# Mutational analysis of a nanobody interface with a GNAT acetyltransferase

The target was a GNAT family N-acetyltransferase from *Ruoffia*, possibly a single domain of that protein. Its site spanned a largely hydrophobic helical surface, strands bearing Tyr71 and Leu138, and an acidic stretch around Asp129 and Glu136. All structures were computed, and every effect on binding is a prediction drawn from them.

Target sequence: MLINLVDKDPDVIKAVADLWLTVNLEVHDFVDPAYWTSHYDDVLSAFHEANMVLYQEDNRLLGFVGMTGDYIAGIFIEKESRHRGIGSQLLTYLKSQHKSLTLSVYSRNSQAIQFYKRHGFQFIEECLDEETQEREWLMTWTTT

Starting nanobody sequence: EVQLVESGGGLVQAGGSLRLSCVASGISYSLPHMAWYRQPPGNERDWVATIKDFIATYADSVKGRFTVSRDNAKNTLYLQMNSLEPEDTATYYCWDRFRDIWGQGTLVTVSS

Backbone model:
């Protein structure tokens, strides 16, 4: 079930931050784990102000998307819940609310890139992320 | 056309604070990867801080003193500079990494 997070319950925010960390450590294992762990407290704090849409079942967080305006800061799905269309449901919801969406994705995350391409996102630019030393793609989707 | 315009520079005494703004125009969506750079007089441009997604990162020389933030409703990037030192004297630039677009710069002078 999709939930726009309005009430920033500290326990919910912690669950979101924990999922953010777990998914990044697993999916972006080509980035030094210390990058993710060292930023956990800052990200936890930032989530109190972020626009988030959660996917929950029986009060269990299975995935979420974090937004700043039309920018997708990330879509994060619990490992055991992947391939159930949760990411597609989150993204389809976002497309219903926006005229355009933008994101950045590490070029080495080929699975995410294929997912975004399948959902109509197009490559715009590549840059080097100096902090992680990994290349990233800027991708955009626009409604017609 | 996308333009970045910095403001908020000026003369400040050591130990003081200053808040810089960078306003983006000509764009219909939030800029995903923004940074602050500075160029001390007679020197090369140095990285100061980056904001990406929910993560802000800082050069060692400014950690704990500078804070980067943004207001998406205003397409504005901020740099809050506290405990300023004479070595922070520079022209400060905002940068959109993906489009390789720079602002014109705003001068910060920190007197001893």
């Amino acid at each position: 079930m999709l939930i726009n997070l309005v009430d920033k319950d500290p326990d919910v925010i912690k669950a979101v931050a924990d999922l953010w960390l777990t998914v990044n450590l697993e999916v972006h294992d080509f980035v030094d784990p210390a990058y993710w762990t060292s930023h956990y407290d800052d990200v936890l704090s930032a989530f109190h102000e972020a626009n988030m849409v959660l996917y929950q079942e029986d009060n269990r967080l299975l995935g979420f998307v974090g937004m700043t305006g039309d920018y997708i800061a990330g879509i994060f799905i619990e490992k055991e819940s992947r391939h159930r269309g949760i990411g597609s449901q989150l993204l389809t919801y976002l497309k219903s609310q926006h005229k355009s969406l933008t994101l950045s994705v590490y070029s080495r995350n080929s699975q995410a890139i294929q997912f975004y391409k399948r959902h109509g996102f197009q490559f715009i630019e590549e840059c080097l992320d100096e902090e992680t030393q990994e290349r990233e793609w800027l991708m955009t989707w626009t409604t017609t | 056309e996308v333009q970045l315009v910095e403001s908020g520079g000026g003369l400040v005494q050591a130990g003081g604070s200053l808040r810089l703004s960078c306003v983006a125009s000509g764009i219909s969506y939030s800029l995903p990867h923004m940074a602050w750079y500075r160029q001390p007089p007679g020197n090369e441009r140095d990285w100061v801080a980056t904001i990406k997604d929910f993560i802000a990162t800082y050069a060692d020389s400014v950690k704990g003193r500078f804070t980067v933030s943004r207001d998406n409703a205003k397409n504005t990037l901020y740099l809050q500079m506290n405990s300023l030192e004479p070595e922070d004297t520079a022209t400060y630039y905002c940068w959109d990494r993906f489009r390789d677009i720079w602002g014109q710069g705003t001068l910060v002078t920190v007197s001893s």

Residues are numbered sequentially along each chain. Mutations were made in the nanobody, and each trial was compared with the best design so far, termed the reference.

## The acidic patch and the CDR2 loop

In the first trial, Y29N/K52I appeared to weaken predicted binding. In CDR2, Lys52 had formed salt bridges with target Asp129 and Glu136 and a hydrogen bond to Tyr106, none of which isoleucine can supply. In CDR1, Asn29 lost the tyrosine's packing on target Thr102. Removing a positive charge from an acidic patch was the likelier cost, although the mutations were not separated.

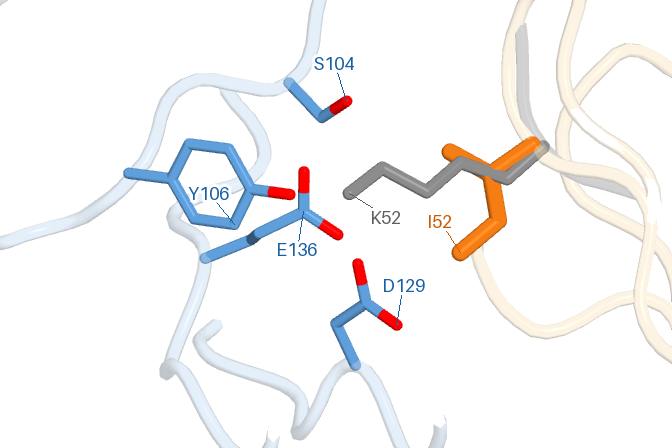
K52I is shown with target Ser104, Tyr106, Asp129 and Glu136, with the old side chain in gray, the new one in orange and target residues in blue. Throughout, dashed lines are the polar contacts of just the one model drawn; the text goes by what most predictions agree on, which may be fewer bonds.

The S30H/D53F/F54H variant was predicted to perform far worse than the reference. Ser30 had only grazed the target, Asp53 had hydrogen-bonded to target Tyr71, and Phe54 had lain against target Ala46, Phe47, Ala50, Gly66 and Ala73. The variant could not be placed reliably, so its contacts were unknown. Polar histidine may have suited that hydrophobic pocket poorly.

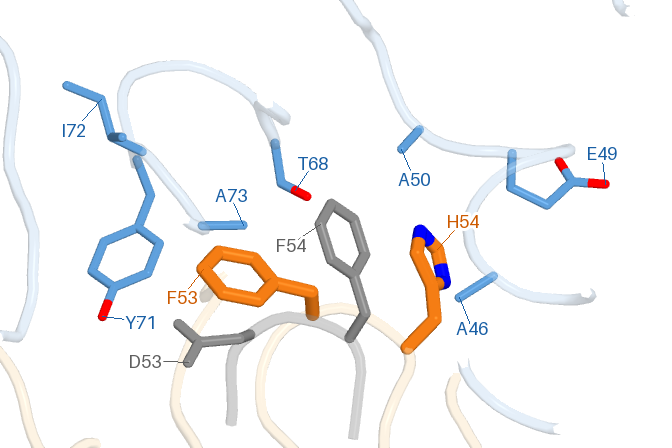
F54H and D53F are shown with target residues including Ala46, Ala50, Tyr71 and Ala73.

K52N/D53S/F98I pushed predicted binding downward. Asn52 kept no stable contact, and Ser53 exchanged the hydrogen bond to target Tyr71 for packing on Ala73. In CDR3, Phe98 had spread across the target strands from Ser104 to Leu138, whereas Ile98 reached only Leu138. New contacts from nanobody Ser30 and His33 apparently did not make up for these losses.

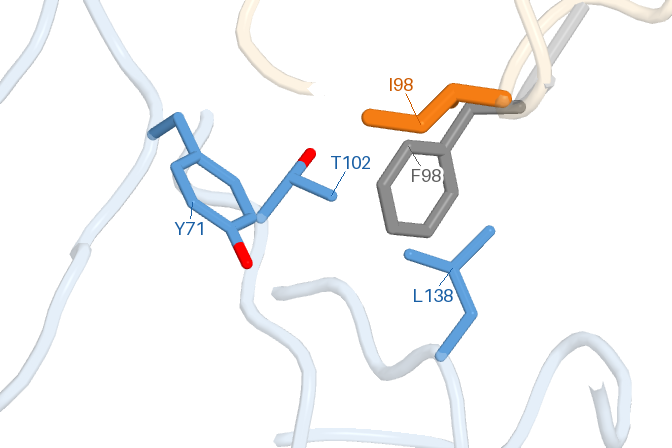
F98I is shown with target Tyr71, Thr102 and Leu138, with the old binder overlaid on the new pose.

## CDR1 and CDR3 along the target strands

On assessment, Y29P/R97V seemed to help modelled binding, and this variant became the reference. Pro29 made no lasting contact, but neighbouring Ser30 took over the packing on target Thr102, and His33 settled against target Asp129. Val97 retained the arginine's contact with target Cys127 while giving up its salt bridge to Asp129 and hydrogen bond to the Leu128 backbone. Lost bonds do not explain a gain; proline may have helped by stiffening CDR1.

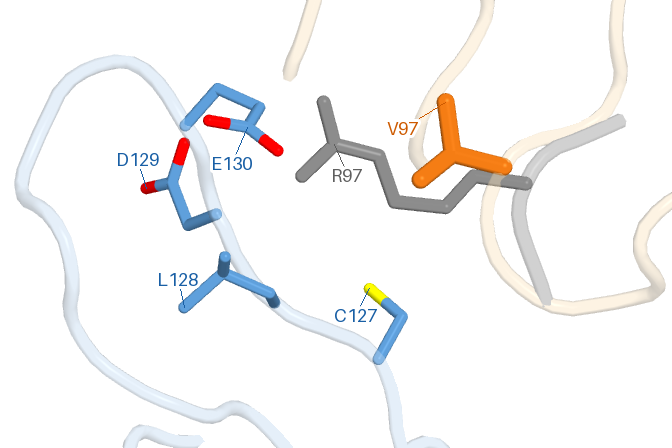
R97V is shown with target Cys127, Leu128, Asp129 and Glu130.

Against the target, S30L/K52Q fared far worse than the reference in the prediction, and no dependable pose emerged. Leucine added bulk where Ser30 had met target Thr102. Glutamine can form hydrogen bonds but lacks the charge with which Lys52 engaged target Asp129 and Glu136, which again suggested that the charge mattered.

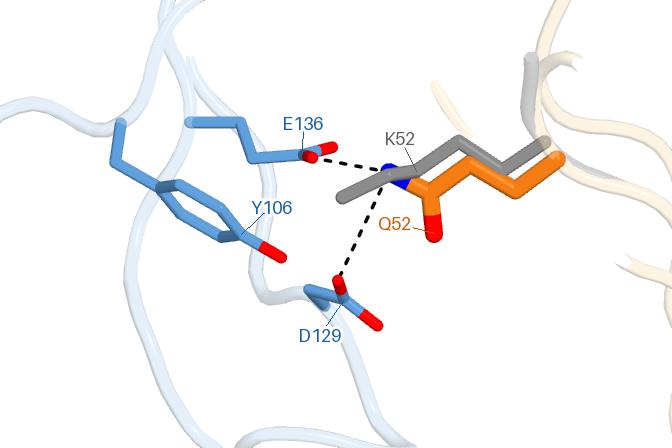
K52Q is shown with target Tyr106, Asp129 and Glu136.

S30H/A56L lowered the expected binding. His30 still rested on target Thr102, and Leu56, like the alanine before it, only brushed target His39. Nanobody His33, however, lost its interactions with target Asp129 and Glu136, and Pro32 left target Leu138. The larger side chains may have displaced CDR1.

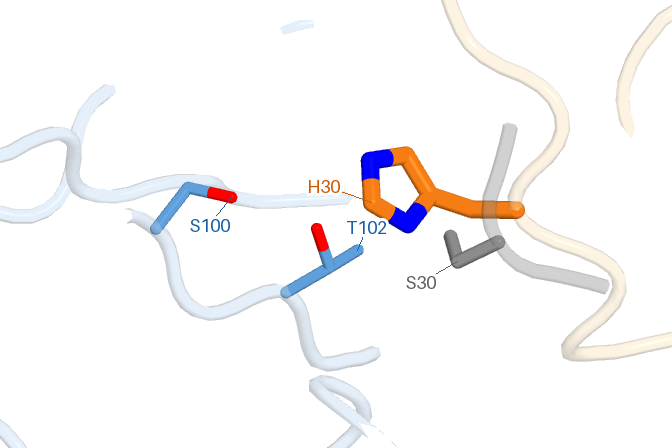
S30H is shown with target Ser100 and Thr102.

## The hydrophobic pocket and the CDR3 aromatic

The D53F/F54H pair appeared to impair predicted binding severely. As in the second trial, the model found no convincing pose, this time with Ser30 intact. The pair replaced both the aspartate bonded to target Tyr71 and the phenyl ring in the pocket around target Phe47. Burying a polar imidazole there could be costly, but neither mutation was tested alone.

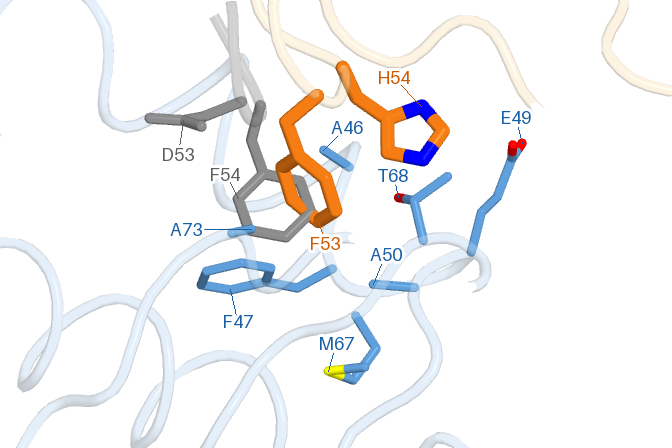
F54H and D53F are shown with target residues including Ala46, Phe47, Ala50 and Ala73.

The F54Y/F98M variant was computed to bind far less well than the reference. Tyr54 stayed in the pocket and hydrogen-bonded to the backbone of target Met67, but lost contact with Val43 and Gly66. Met98 kept only target Cys127 and Leu138 from the phenylalanine's broad footprint, and CDR1 contacts also fell away. A flexible chain probably covered the strands less well than a flat ring, though the added hydroxyl may have contributed.

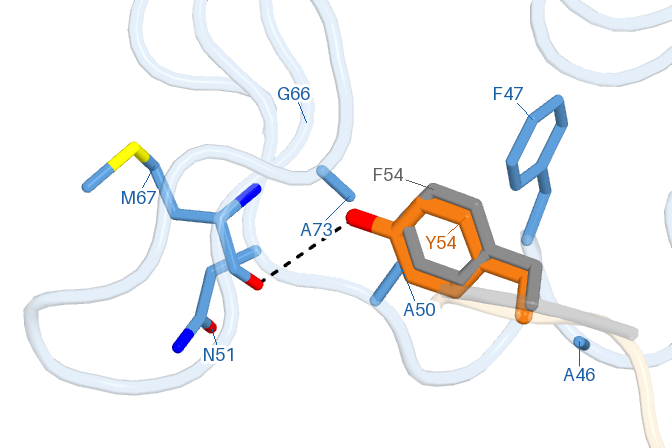
F54Y is shown with target residues including Ala46, Phe47, Ala50 and Met67.

S30H/T57S/V97H moved predicted binding downward. His30 drew away from target Thr102, while Ser57 kept the threonine's hydrogen bond to target Glu131 without its packing. His97 preserved the contact with target Cys127 and restored a bond to the Leu128 backbone, yet framework Asn72 lost its bond to target Thr68. These mixed changes identified no single cause.

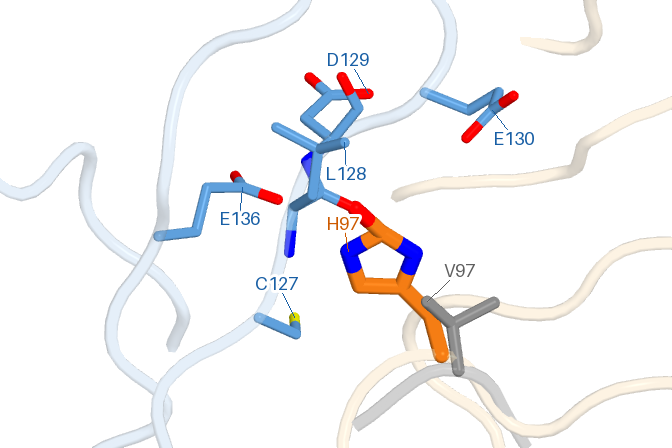
V97H is shown with target Cys127, Leu128, Asp129, Glu130 and Glu136.

In the next trial, V97N/F98L seemed to harm modelled binding greatly. Polar Asn97 scarcely reached target Cys127, on which valine had packed. Leu98 met only target Tyr71 and Leu138, and CDR1 again loosened. Hydrophobicity alone was apparently insufficient at position 98.

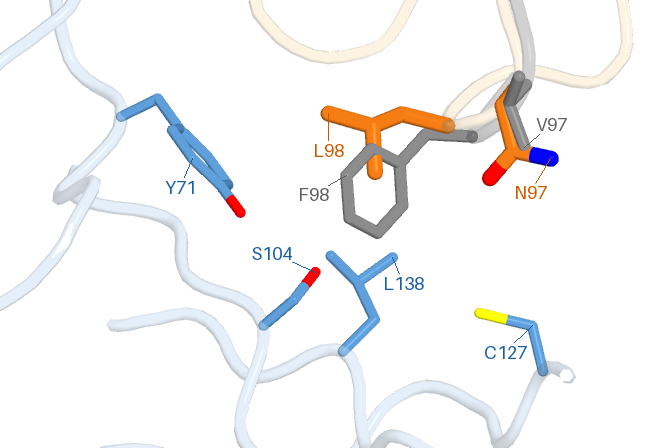
F98L and V97N are shown with target Tyr71, Ser104, Cys127 and Leu138, with the old binder superimposed on the new pose.

## Positions 33 and 53 and the glutamate loop

The H33Y/D53F/D100N variant was predicted to perform far better than the reference and replaced it. Tyr33 retained the histidine's hydrogen bond to target Glu136 and packed on Cys127 and Leu138. Phe53 gave up the bond to target Tyr71 and lay against Ala46, Phe47, Ala50, Met67, Thr68 and Ala73. Asn100, like the aspartate, had no steady partner, but removed a negative charge facing an acidic target.

The pose also shifted, bringing framework Tyr37 onto target Glu130 and Trp47 onto Glu130 and Glu131, while Lys52 lost its bond to target Tyr106. Greater hydrophobic burial plausibly helped, although no mutation was isolated. Because D53F was accommodated here, suspicion for the earlier losses fell mainly on F54H.

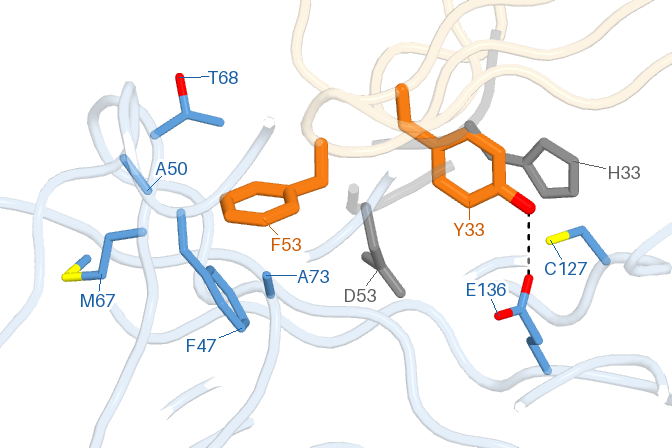
D53F and H33Y are shown with target residues including Phe47, Ala50, Cys127 and Glu136.

A56Y/T57S raised predicted binding further and gave the next reference. Tyr56, like alanine, only skimmed target His39. Ser57 added a hydrogen bond to target Glu131, against which threonine had merely packed in this pose. Nanobody Phe53 moved from target Ala46 toward Tyr71 and Ile72. Since T57S had also appeared in a less favourable variant, any benefit from it probably depended on context.

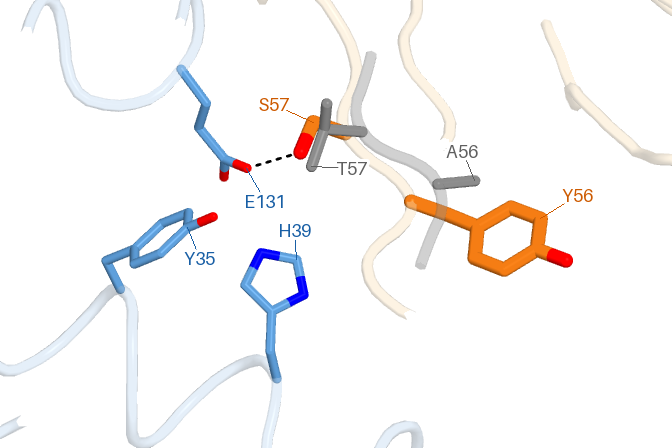
T57S and A56Y are shown with target Tyr35, His39 and Glu131.

## The acidic patch and the aromatic contacts in the shifted pose

Y33E/K52H appeared to reduce predicted binding sharply. Glu33 placed a negative charge beside target Glu136, where tyrosine had offered a hydrogen bond. His52, mostly uncharged at neutral pH, lost the salt bridges to target Asp129 and Glu136. Together they probably turned attraction into repulsion.

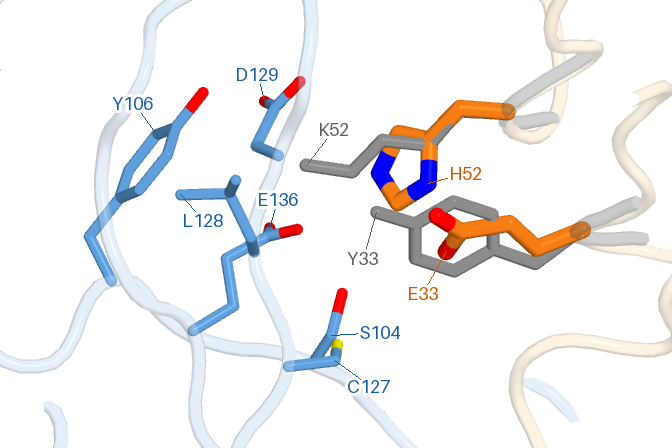
Y33E and K52H are shown with target residues including Asp129 and Glu136.

The S30G/F54W variant performed on par with the reference in the prediction and was not carried forward. Gly30 lost the serine's contact with target Tyr71. Trp54 kept target Ala46 and Phe47, left Ala50, and reached Trp20, Val43, Gly66 and Ala73. The pocket thus seemed to have room for a larger ring, although opposing effects of the two mutations could have cancelled.

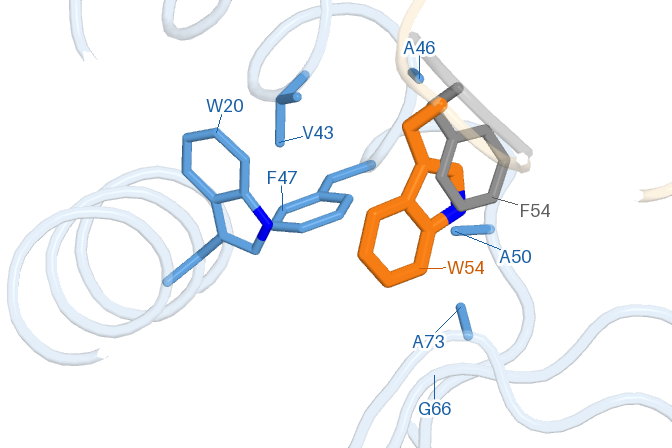
F54W is shown with target residues including Trp20, Val43, Ala46 and Phe47.

F53L/F98L drove predicted binding steeply downward. Leu53 kept target Tyr71 and Ala73 but lost Thr68 and Ile72, and Leu98 lost target Leu103 and Ser104. Both leucines remained nonpolar but covered less surface, suggesting that ring size and shape mattered.

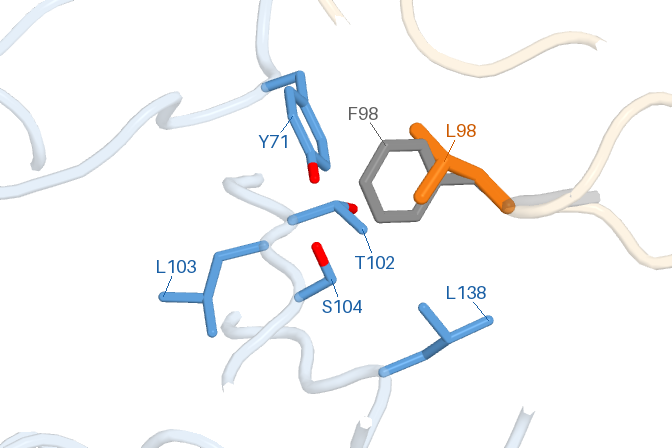
F98L is shown with target Tyr71, Thr102, Leu103, Ser104 and Leu138.

## Requirements of the site

The best design came from the twelfth trial and carried Y29P/H33Y/D53F/A56Y/T57S/R97V/D100N. Its modelled interface was confident, and it was predicted to bind far better than the starting nanobody.

Final sequence: EVQLVESGGGLVQAGGSLRLSCVASGISPSLPYMAWYRQPPGNERDWVATIKFFIYSYADSVKGRFTVSRDNAKNTLYLQMNSLEPEDTATYYCWDVFRNIWGQGTLVTVSS

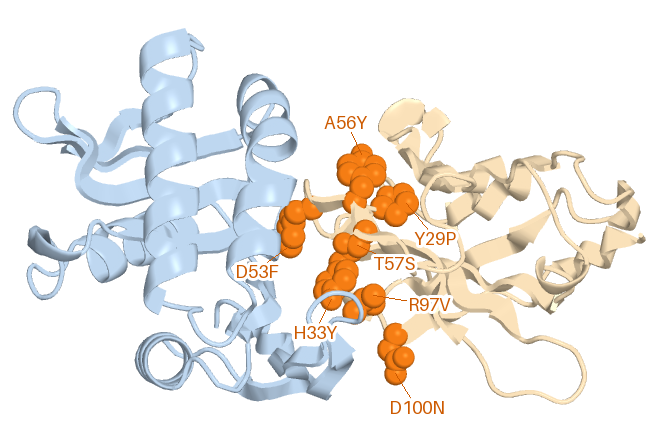
The final complex is shown with the target in pale blue, the binder in pale orange and side chains that differ from the start as orange spheres.

The predictions favoured aromatic rings at three nanobody positions: Phe53 against target Thr68, Tyr71, Ile72 and Ala73; Phe54, or possibly tryptophan, in the pocket at target Phe47; and Phe98 across target Tyr71, Thr102, Leu103, Ser104 and Leu138. Nonpolar Ile55 on target Tyr35 and His39, and Val97 on target Cys127, flanked these contacts.

At the acidic patch, they favoured a positive Lys52 paired with target Asp129 and Glu136, surrounded by neutral hydrogen-bond donors. Nanobody Tyr33, Tyr37, Ser57 and Asn100 bonded to target Glu136, Glu130, Glu131 and Glu125, respectively.

The predictions disfavoured variants that removed the lysine at 52, put an acid at 33, placed histidine or tyrosine at 54, enlarged residue 30, or replaced Phe53 or Phe98 with a non-aromatic hydrophobic side chain. Because mutations were always combined, these preferences remain inferences from groups of changes.